Replacements in a nanobody against a sensory transduction regulator

The target is a sensory transduction regulator from Gammaproteobacteria.

Target sequence: MDIKLQTNLEDPKLEFLNIEKYSDESGFGSTIHVISNGFTAMVLVTFEIGPMREFINQLKACNLRLAGSATLKPLWENWFIAFTINGTGQLAVNGKLHSAGQELSFNFMTDQTCLNTLIDNFETWQK

Starting nanobody, numbered sequentially: DVQLQASGGGSVQAGGSLRLSCVASQNISLFQNLGWYRQVPGSQRERVALIGETNIKYAGSVEGRFTISRDNAKNSIYLQMNNLKPEDSAVYYCRAAGLKAYWGQGTQVTVSS

Computed backbone of the complex, before any changes:
């Protein structure tokens, strides 16, 4: 299943492609696709159930309060993606990805209304 | 499909050392999370050490005594276990995770007092 942050643009783009739960139920594998200010990464990542649950809960809290941040950070790998609602009602997205000894740190701004769809997609996928 | 073959277990007295090896049937650079787990009968399988592209992490009970490493050219990961204690006795499993997760069949480590 794919989960896409709906910016309605080709840049910026953030997508969690081919999310699958492991058969041992320990976590998830996915390919993250990001486009930010002309930089592009397509990176295979893994993360655990606890970090995913915490991230979804943080997203919901941010959406309810229209403030705060939510971070998807795995327990073992060193990548992350963070979402922050700023004082102007925008959603800031920043993260760090690694592949083959290379690193991309990215950030972009989008509309905070993207959170509703993102939360719905993660909740639907979990079910 | 990926096969993992763990080896290097055995019996040793407390204070001794063992080196575990795990050979993958595919290129280990395809996996973002490689590691060693252990299980004592009747208990849950517990994490011992993980190695990713940019980071290494250990369980608190083994930190400073165990060292995980990888050799991409040999499609292998290793666990050097020093200053072994009786409580380190377990079946040790290697695991490789990317889009899917795969387990080795395990190798027995027995540490006697």
């Amino acid at each position: 299943m794919d989960i896409k942050l709906q910016t309605n643009l080709e840049d910026p783009k953030l997508e969690f492609l081919n999310i699958e739960k492991y058969s041992d139920e320990s976590g998830f594998g996915s390919t993250i696709h990001v486009i930010s200010n002309g930089f592009t990464a397509m990176v295979l990542v893994t993360f655990e159930i606890g970090p995913m649950r915490e991230f979804i809960n943080q997203l919901k809290a941010c959406n309810l309060r229209l403030a705060g941040s939510a971070t998807l950070k795995p327990l073992w790998e060193n990548w992350f993606i963070a979402f922050t609602i700023n004082g102007t009602g925008q959603l800031a997205v920043n993260g760090k990805l690694h592949s083959a000894g290379q690193e991309l740190s990215f950030n972009f701004m989008t509309d905070q209304t993207c959170l509703n769809t993102l939360i719905d997609n993660f909740e639907t996928w979990q079910k | 499909d990926v096969q993992l073959q763990a080896s290097g277990g055995g019996s040793v007295q407390a204070g001794g050392s063992l080196r575990l090896s795990c050979v993958a049937s595919q290129n280990i650079s395809l996996f973002q999370n490689l590691g060693w787990y252990r299980q004592v009968p009747g208990s849950q399988r517990e994490r011992v050490a993980l190695i990713g592209e940019t980071n290494i992490k250990y369980a608190g009970s083994v930190e400073g005594r165990f060292t995980i490493s990888r050799d991409n050219a040999k499609n292998s990961i290793y666990l050097q276990m020093n200053n072994l204690k009786p409580e380190d006795s377990a079946v040790y499993y290697c695991r490789a995770a990317g889009l899917k997760a795969y387990w080795g069949q395990g190798t027995q480590v027995t540490v006697s007092s």

All structures and binding outcomes here are computed predictions, not measurements.

Should I expect Q32R, E53I and R95L to leave binding intact, or change it?

Prediction: Change it, for the worse. In the starting nanobody, Q32 in CDR1 hydrogen-bonds to the backbone of target L44, and E53 in CDR2 to that of target A100 and G101. R95 in CDR3 forms a salt bridge with target D24. Isoleucine and leucine side chains cannot make such bonds, but this candidate has no reliable pose to show which replacement matters. The starting nanobody remains the working design.

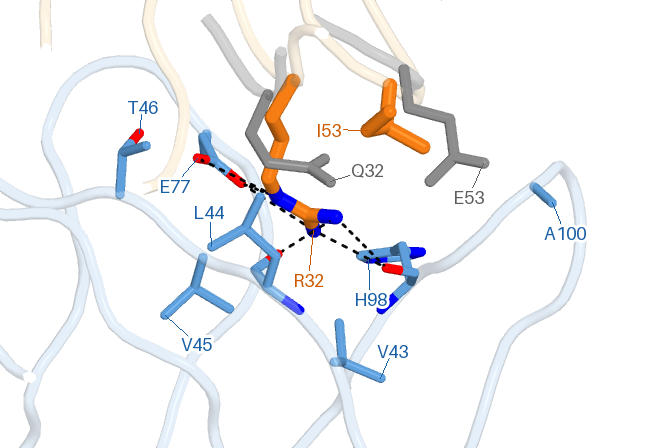
Q32R and E53I near target L44, T46 and A100, with old side chains gray, new ones orange and target residues blue. Each close-up shows one of several predicted models, with close polar atoms joined by dashes; a bond that most other predictions lack is treated as absent in the text.

Identify the impact of L50S and T54D, both in CDR2, on predicted binding strength.

Prediction: Binding strength increases. The smaller S50 still rests against target W76. Where T54 only grazed target N78 and H98, D54 lies against H98 and hydrogen-bonds to the target's G101 backbone, a bond that binder E53 gives up. Binder K57 also gains a hydrogen bond to target N78. Aspartate may suit this polar patch, though neither replacement is tested alone. Both enter the working design.

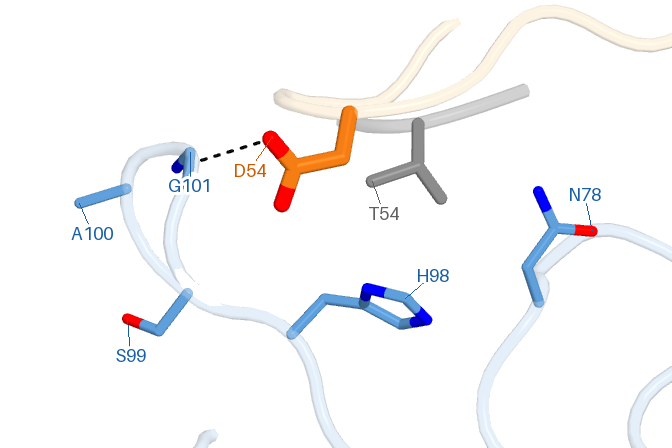
T54D beside target N78, H98 and G101.

Say whether E53D, A97V and G98E raise predicted binding.

Prediction: They don't; they lower it sharply. Binder E53 hydrogen-bonds to the target's A100 backbone. In CDR3, A97 skims target Y22 and T46, while G98 bonds to Y22 through its own backbone. The candidate shortens the first residue and enlarges the others, possibly crowding Y22, but it cannot be placed with confidence and is dropped.

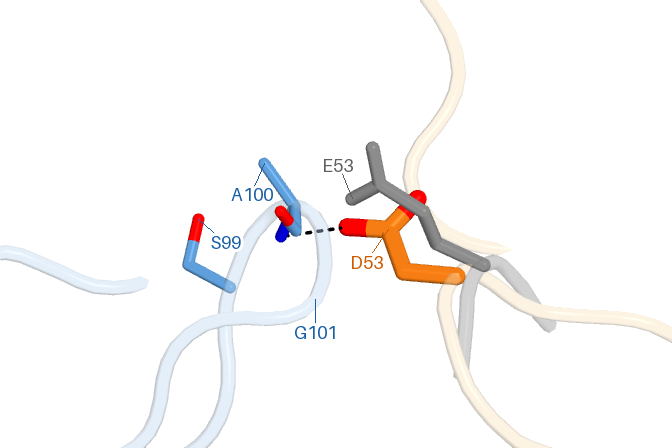
E53D beside target S99, A100 and G101.

Should I expect E53A and G98L to leave binding intact, or change it?

Prediction: Change it, for the worse. Alanine removes the binder carboxylate that reaches target A100, and leucine adds bulk where the binder's backbone meets target Y22. Either could be responsible, and no dependable pose emerges. Neither is kept.

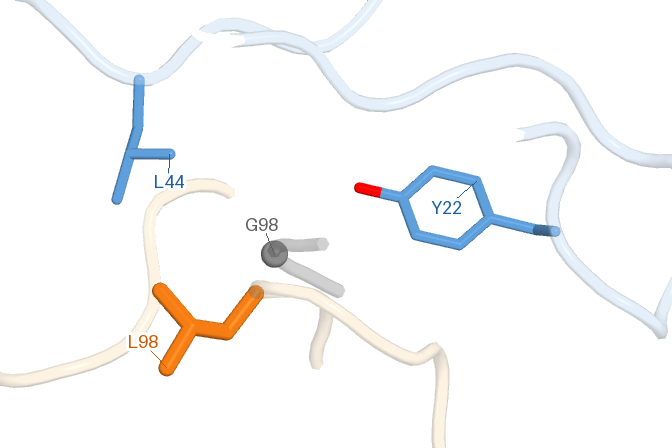
G98L near target Y22 and L44.

Identify the impact of G98F on predicted binding strength.

Prediction: Binding strength decreases greatly. This time the binder's glycine is the only residue replaced, and that is enough to leave the pose uncertain. Glycine has no side chain and can adopt backbone angles that other residues resist. Either property could be what permits its hydrogen bond to target Y22. G98 stays.

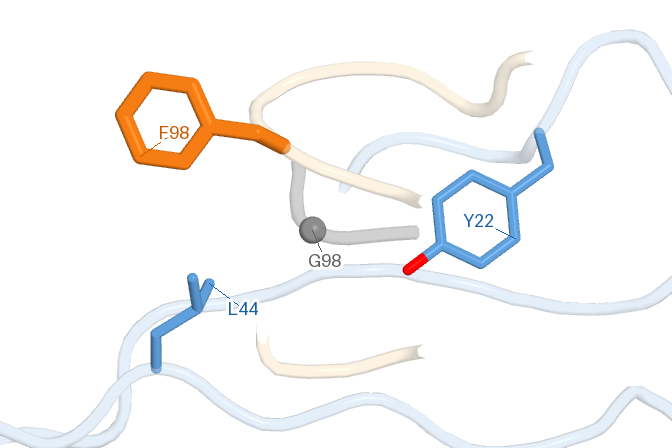
G98F laid onto the earlier design's pose, near target Y22 and L44.

Say whether G98D and L99P raise predicted binding.

Prediction: They don't; they lower it substantially. Binder L99 in CDR3 lies against target S30 and L44. Proline would shrink that contact and stiffen the loop, just as aspartate displaces the flexible glycine next door. No trustworthy pose confirms this reading, and the pair is discarded.

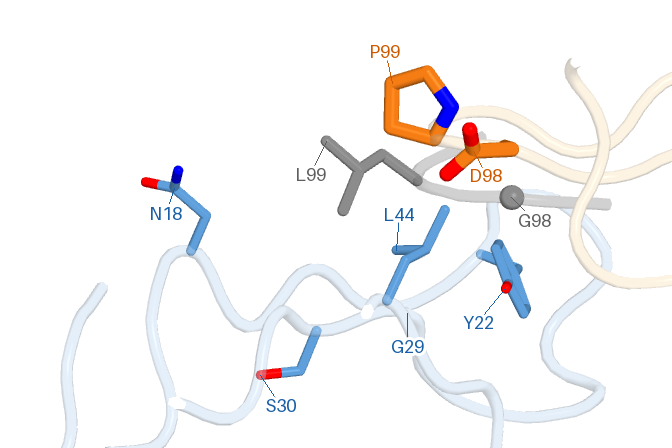
L99P and G98D laid onto the earlier design's pose, near target Y22, S30 and L44.

Should I expect E53D, K57P and L99I to leave binding intact, or change it?

Prediction: Change it, much for the worse. Binder K57 in CDR2 rests on target W76 and hydrogen-bonds to N78 and the L75 and E77 backbone. Proline cannot make those bonds and may distort the strand. The other replacements subtly reshape side chains facing target A100 and L44. With the pose unresolved, their contributions are unknown, and none is kept.

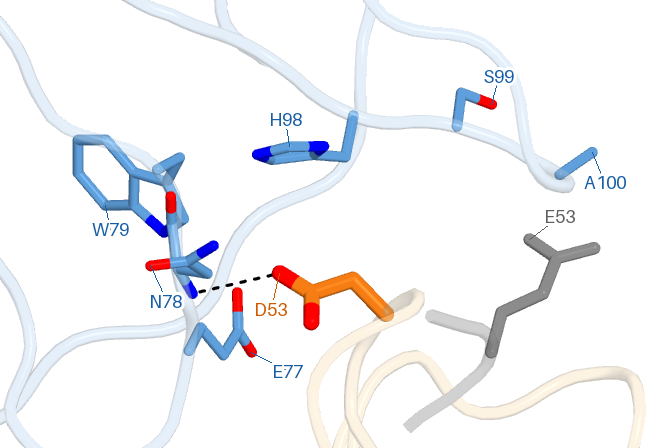
E53D near target H98, S99 and A100.

Identify the impact of I28L and Q32F, both in CDR1, on predicted binding strength.

Prediction: Binding strength decreases. Binder position 28 has no consistent target contact with either residue. F32 lies along target L44, V45 and T46, but loses glutamine's hydrogen bond to the L44 backbone. Extra nonpolar contact may be a poor trade for satisfying an exposed strand backbone. The working design stands.

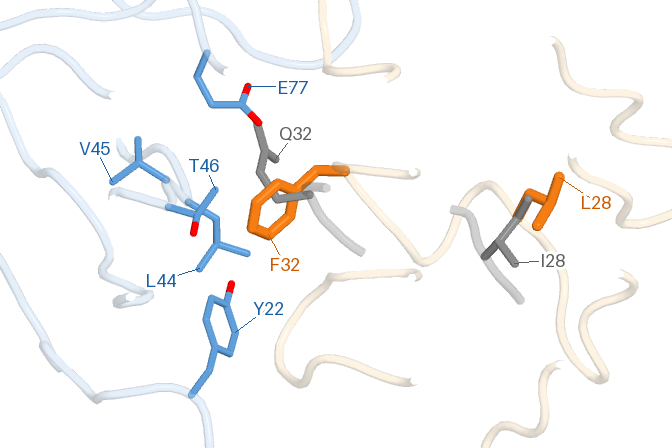
Q32F and I28L, with target L44, V45 and T46.

Say whether R95G, G98Y and L99M raise predicted binding.

Prediction: They don't; they lower it steeply. Binder R95 supplies a salt bridge to target D24 and a hydrogen bond to S26, both beyond glycine's ability. Tyrosine at 98 resembles the earlier phenylalanine, while methionine alters the side chain against target L44. The complex is too uncertain to separate these effects, and all three are dropped.

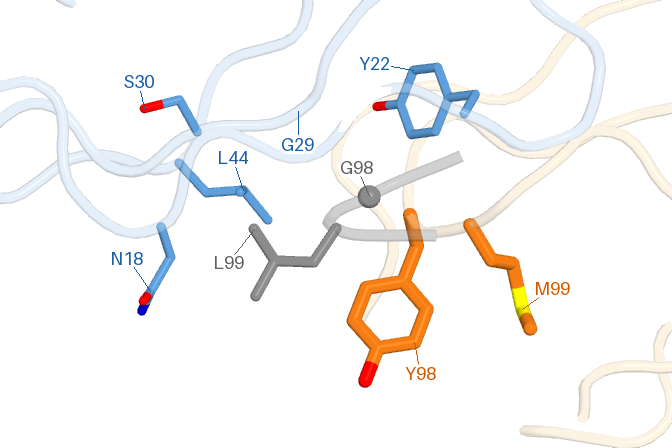
G98Y and L99M laid onto the earlier design's pose, near target Y22, S30 and L44.

Should I expect N33R, Y58F and A97L to leave binding intact, or change it?

Prediction: Change it, for the worse. Binder N33 in CDR1 only brushes the target, whereas R33 forms a salt bridge with target E77. L97 makes fuller contact with target Y22 than alanine did, and F58 in CDR2, like the tyrosine, hardly reaches target W76. These apparently helpful contacts do not explain the decline. The candidate is set aside.

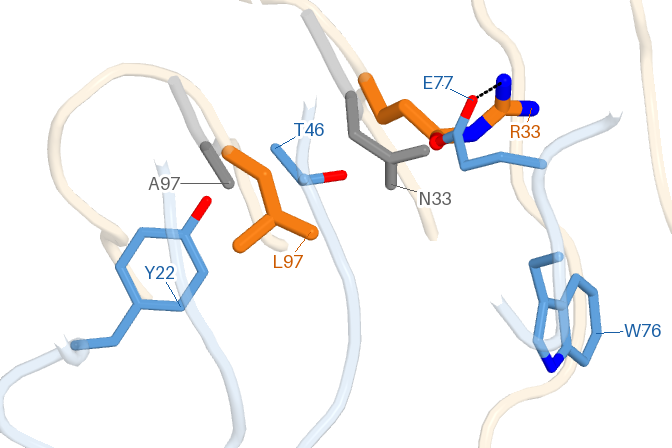
N33R and A97L near target Y22, W76 and E77.

Identify the impact of Y58D and G98S on predicted binding strength.

Prediction: Binding strength decreases markedly. Binder Y58 has only a glancing contact with target W76, though aspartate there could disturb the nanobody itself. Serine is a small addition beside target Y22, yet the pose is again unreliable. This fits a need for glycine at 98 without proving it. Neither replacement is kept.

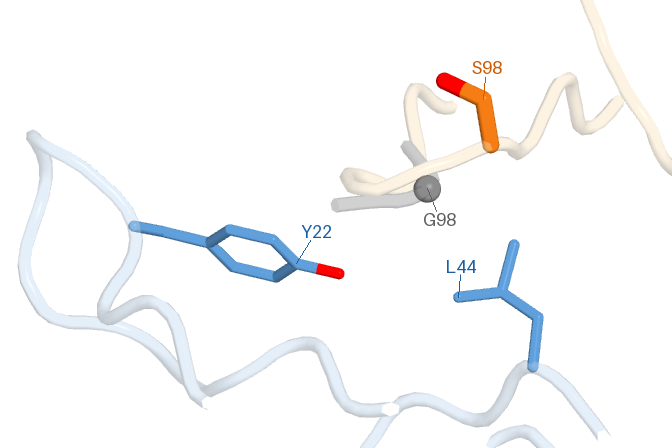
G98S near target Y22 and L44.

Say whether Q32K raises predicted binding.

Prediction: It doesn't; binding is about flat. Lysine preserves the binder's hydrogen bond to the target L44 backbone and its contacts with L44 and T46. It also touches target E77 and bonds to the H98 backbone, while binder N33 gains a bond to the target W76 backbone. Lysine seems an adequate substitute, but the additions bring no clear benefit, so Q32 stays.

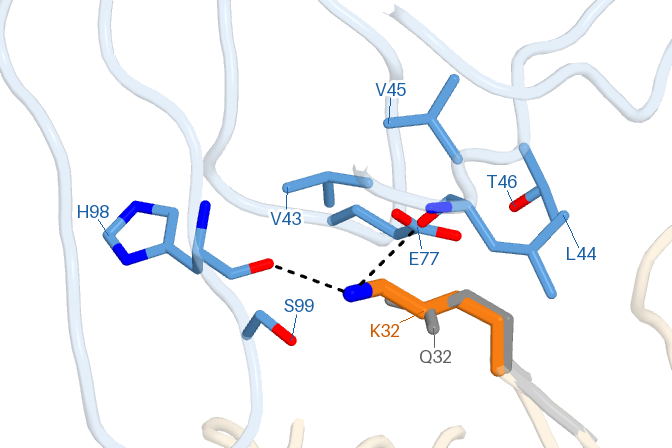
Q32K among target L44, T46, E77 and H98.

Should I expect N55K and A97L to leave binding intact, or change it?

Prediction: Change it, greatly for the worse. Binder N55 in CDR2 hydrogen-bonds to the target W76 backbone and sits against N78. The candidate yields no convincing pose. Since A97L retained one beside target Y22 earlier, suspicion falls on fitting a long, charged lysine at 55, though that replacement is not isolated. Both are discarded.

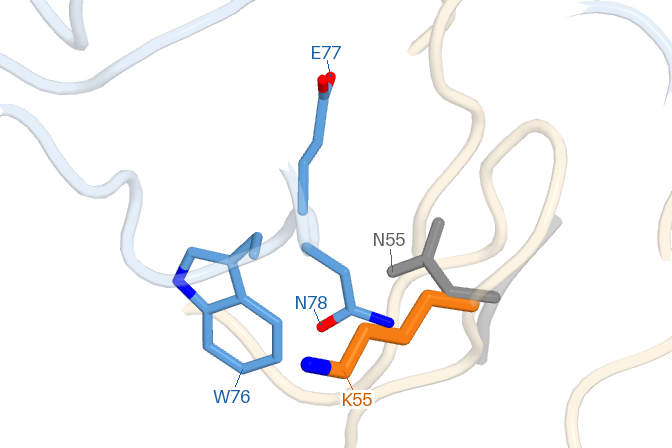
N55K laid onto the earlier design's pose, near target W76, E77 and N78.

Identify the impact of N33K, K57A and K100W on predicted binding strength.

Prediction: Binding strength decreases sharply. Alanine strips away most of binder K57's reach to the target loop from L75 to N78. Binder N33 only skirts that loop, and K100 in CDR3 scarcely meets target Y22, but both become larger. Lost contact or crowding could be the cause; the pose is too doubtful to tell. The working design is unchanged.

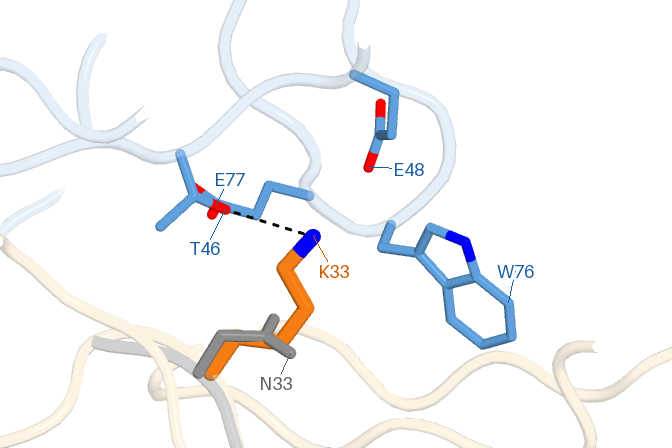
N33K near target T46, E48, W76 and E77.

Say whether K57L raises predicted binding.

Prediction: It doesn't; binding is roughly flat. Leucine loses the hydrogen bonds to target L75, E77 and N78 but still covers W76. Binder N33 and S50 gain bonds to the W76 backbone, perhaps compensating. Contact with the tryptophan may therefore matter more than a charge at binder position 57. K57 is retained.

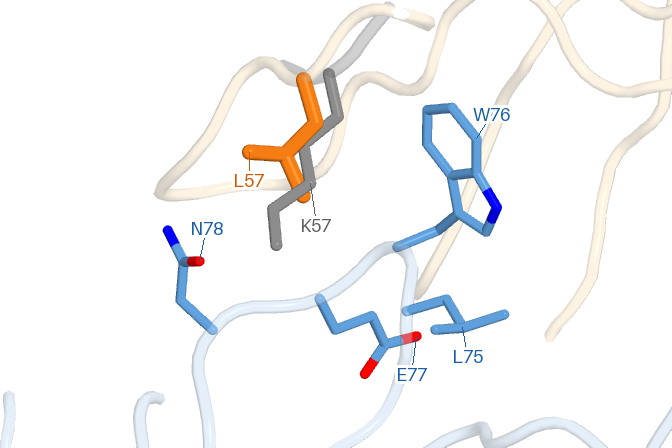
K57L beside target L75, W76, E77 and N78.

Should I expect L30I, Q32K and E53D to leave binding intact, or change it?

Prediction: Change it, for the better. In CDR1, I30 just reaches target L44, where leucine had no lasting contact. K32 still lies against target L44 and T46, but bonds to the backbone of H98 instead of L44. D53 keeps the bond to target A100, and binder N33 and S50 gain bonds to the target W76 backbone. Q32K was neutral alone and E53D appeared in poorer candidates, so the credit belongs to the set. All three join the working design.

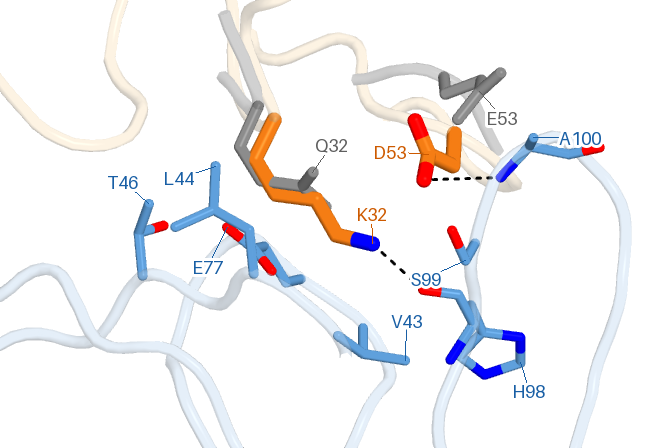
Q32K and E53D near target L44, T46, H98 and A100.

Identify the impact of N55A on predicted binding strength.

Prediction: Binding strength increases. By now binder N55 only leans on target N78, and alanine makes just faint contact with N78 and W76. Binder N33 trades its bond to the target W76 backbone for one to E77, and binder D54 moves against E77 despite their like charges. A smaller side chain may let CDR2 settle differently, which would also fit the poor showing with lysine. N55A is kept.

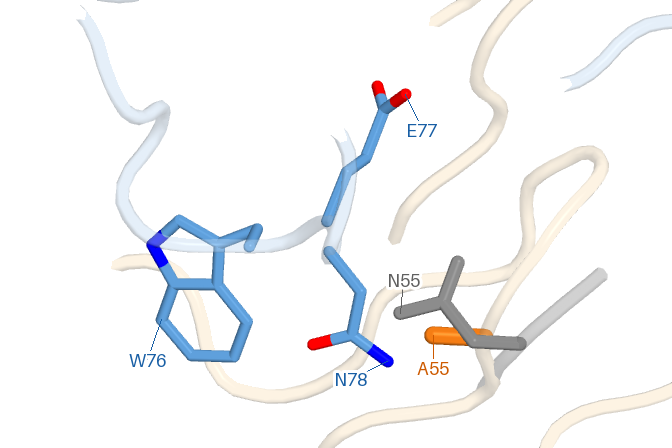
N55A beside target W76, E77 and N78.

The best design overall carries L30I, Q32K, L50S, E53D, T54D and N55A. It is predicted to bind far better than the starting nanobody, with moderate confidence in its interface.

Final sequence: DVQLQASGGGSVQAGGSLRLSCVASQNISIFKNLGWYRQVPGSQRERVASIGDDAIKYAGSVEGRFTISRDNAKNSIYLQMNNLKPEDSAVYYCRAAGLKAYWGQGTQVTVSS

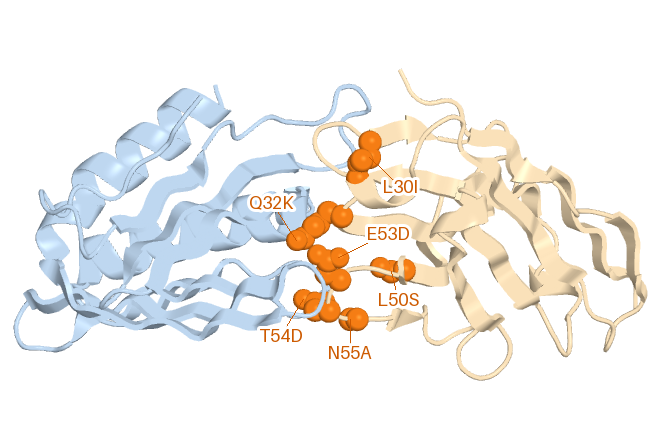
The final complex, with the target pale blue, the binder pale orange and side chains that differ from the start as orange spheres.

Around target Y22, the predictions favor leaving CDR3 alone, above all G98: every candidate replacing it fares worse. Binder A97 and A101 also meet Y22, L99 covers target L44, and R95 and framework W103 hydrogen-bond to target S26 and D24. Beside target L44 and H98, they favor a hydrogen-bond donor at binder position 32, lysine or glutamine, although the candidate with arginine fares poorly.

In CDR2, they favor acidic residues at 53 and 54 facing target A100, H98 and the N78 and W79 backbone, with a small residue at 55. Target W76 is covered by binder R47, S50 and position 57, where lysine or leucine serves. The predictions discourage any side chain at 98 and, less certainly because these came with other replacements, prolines at 57 or 99, bulk at 55, and nonpolar substitutes at 32, 53 or 95.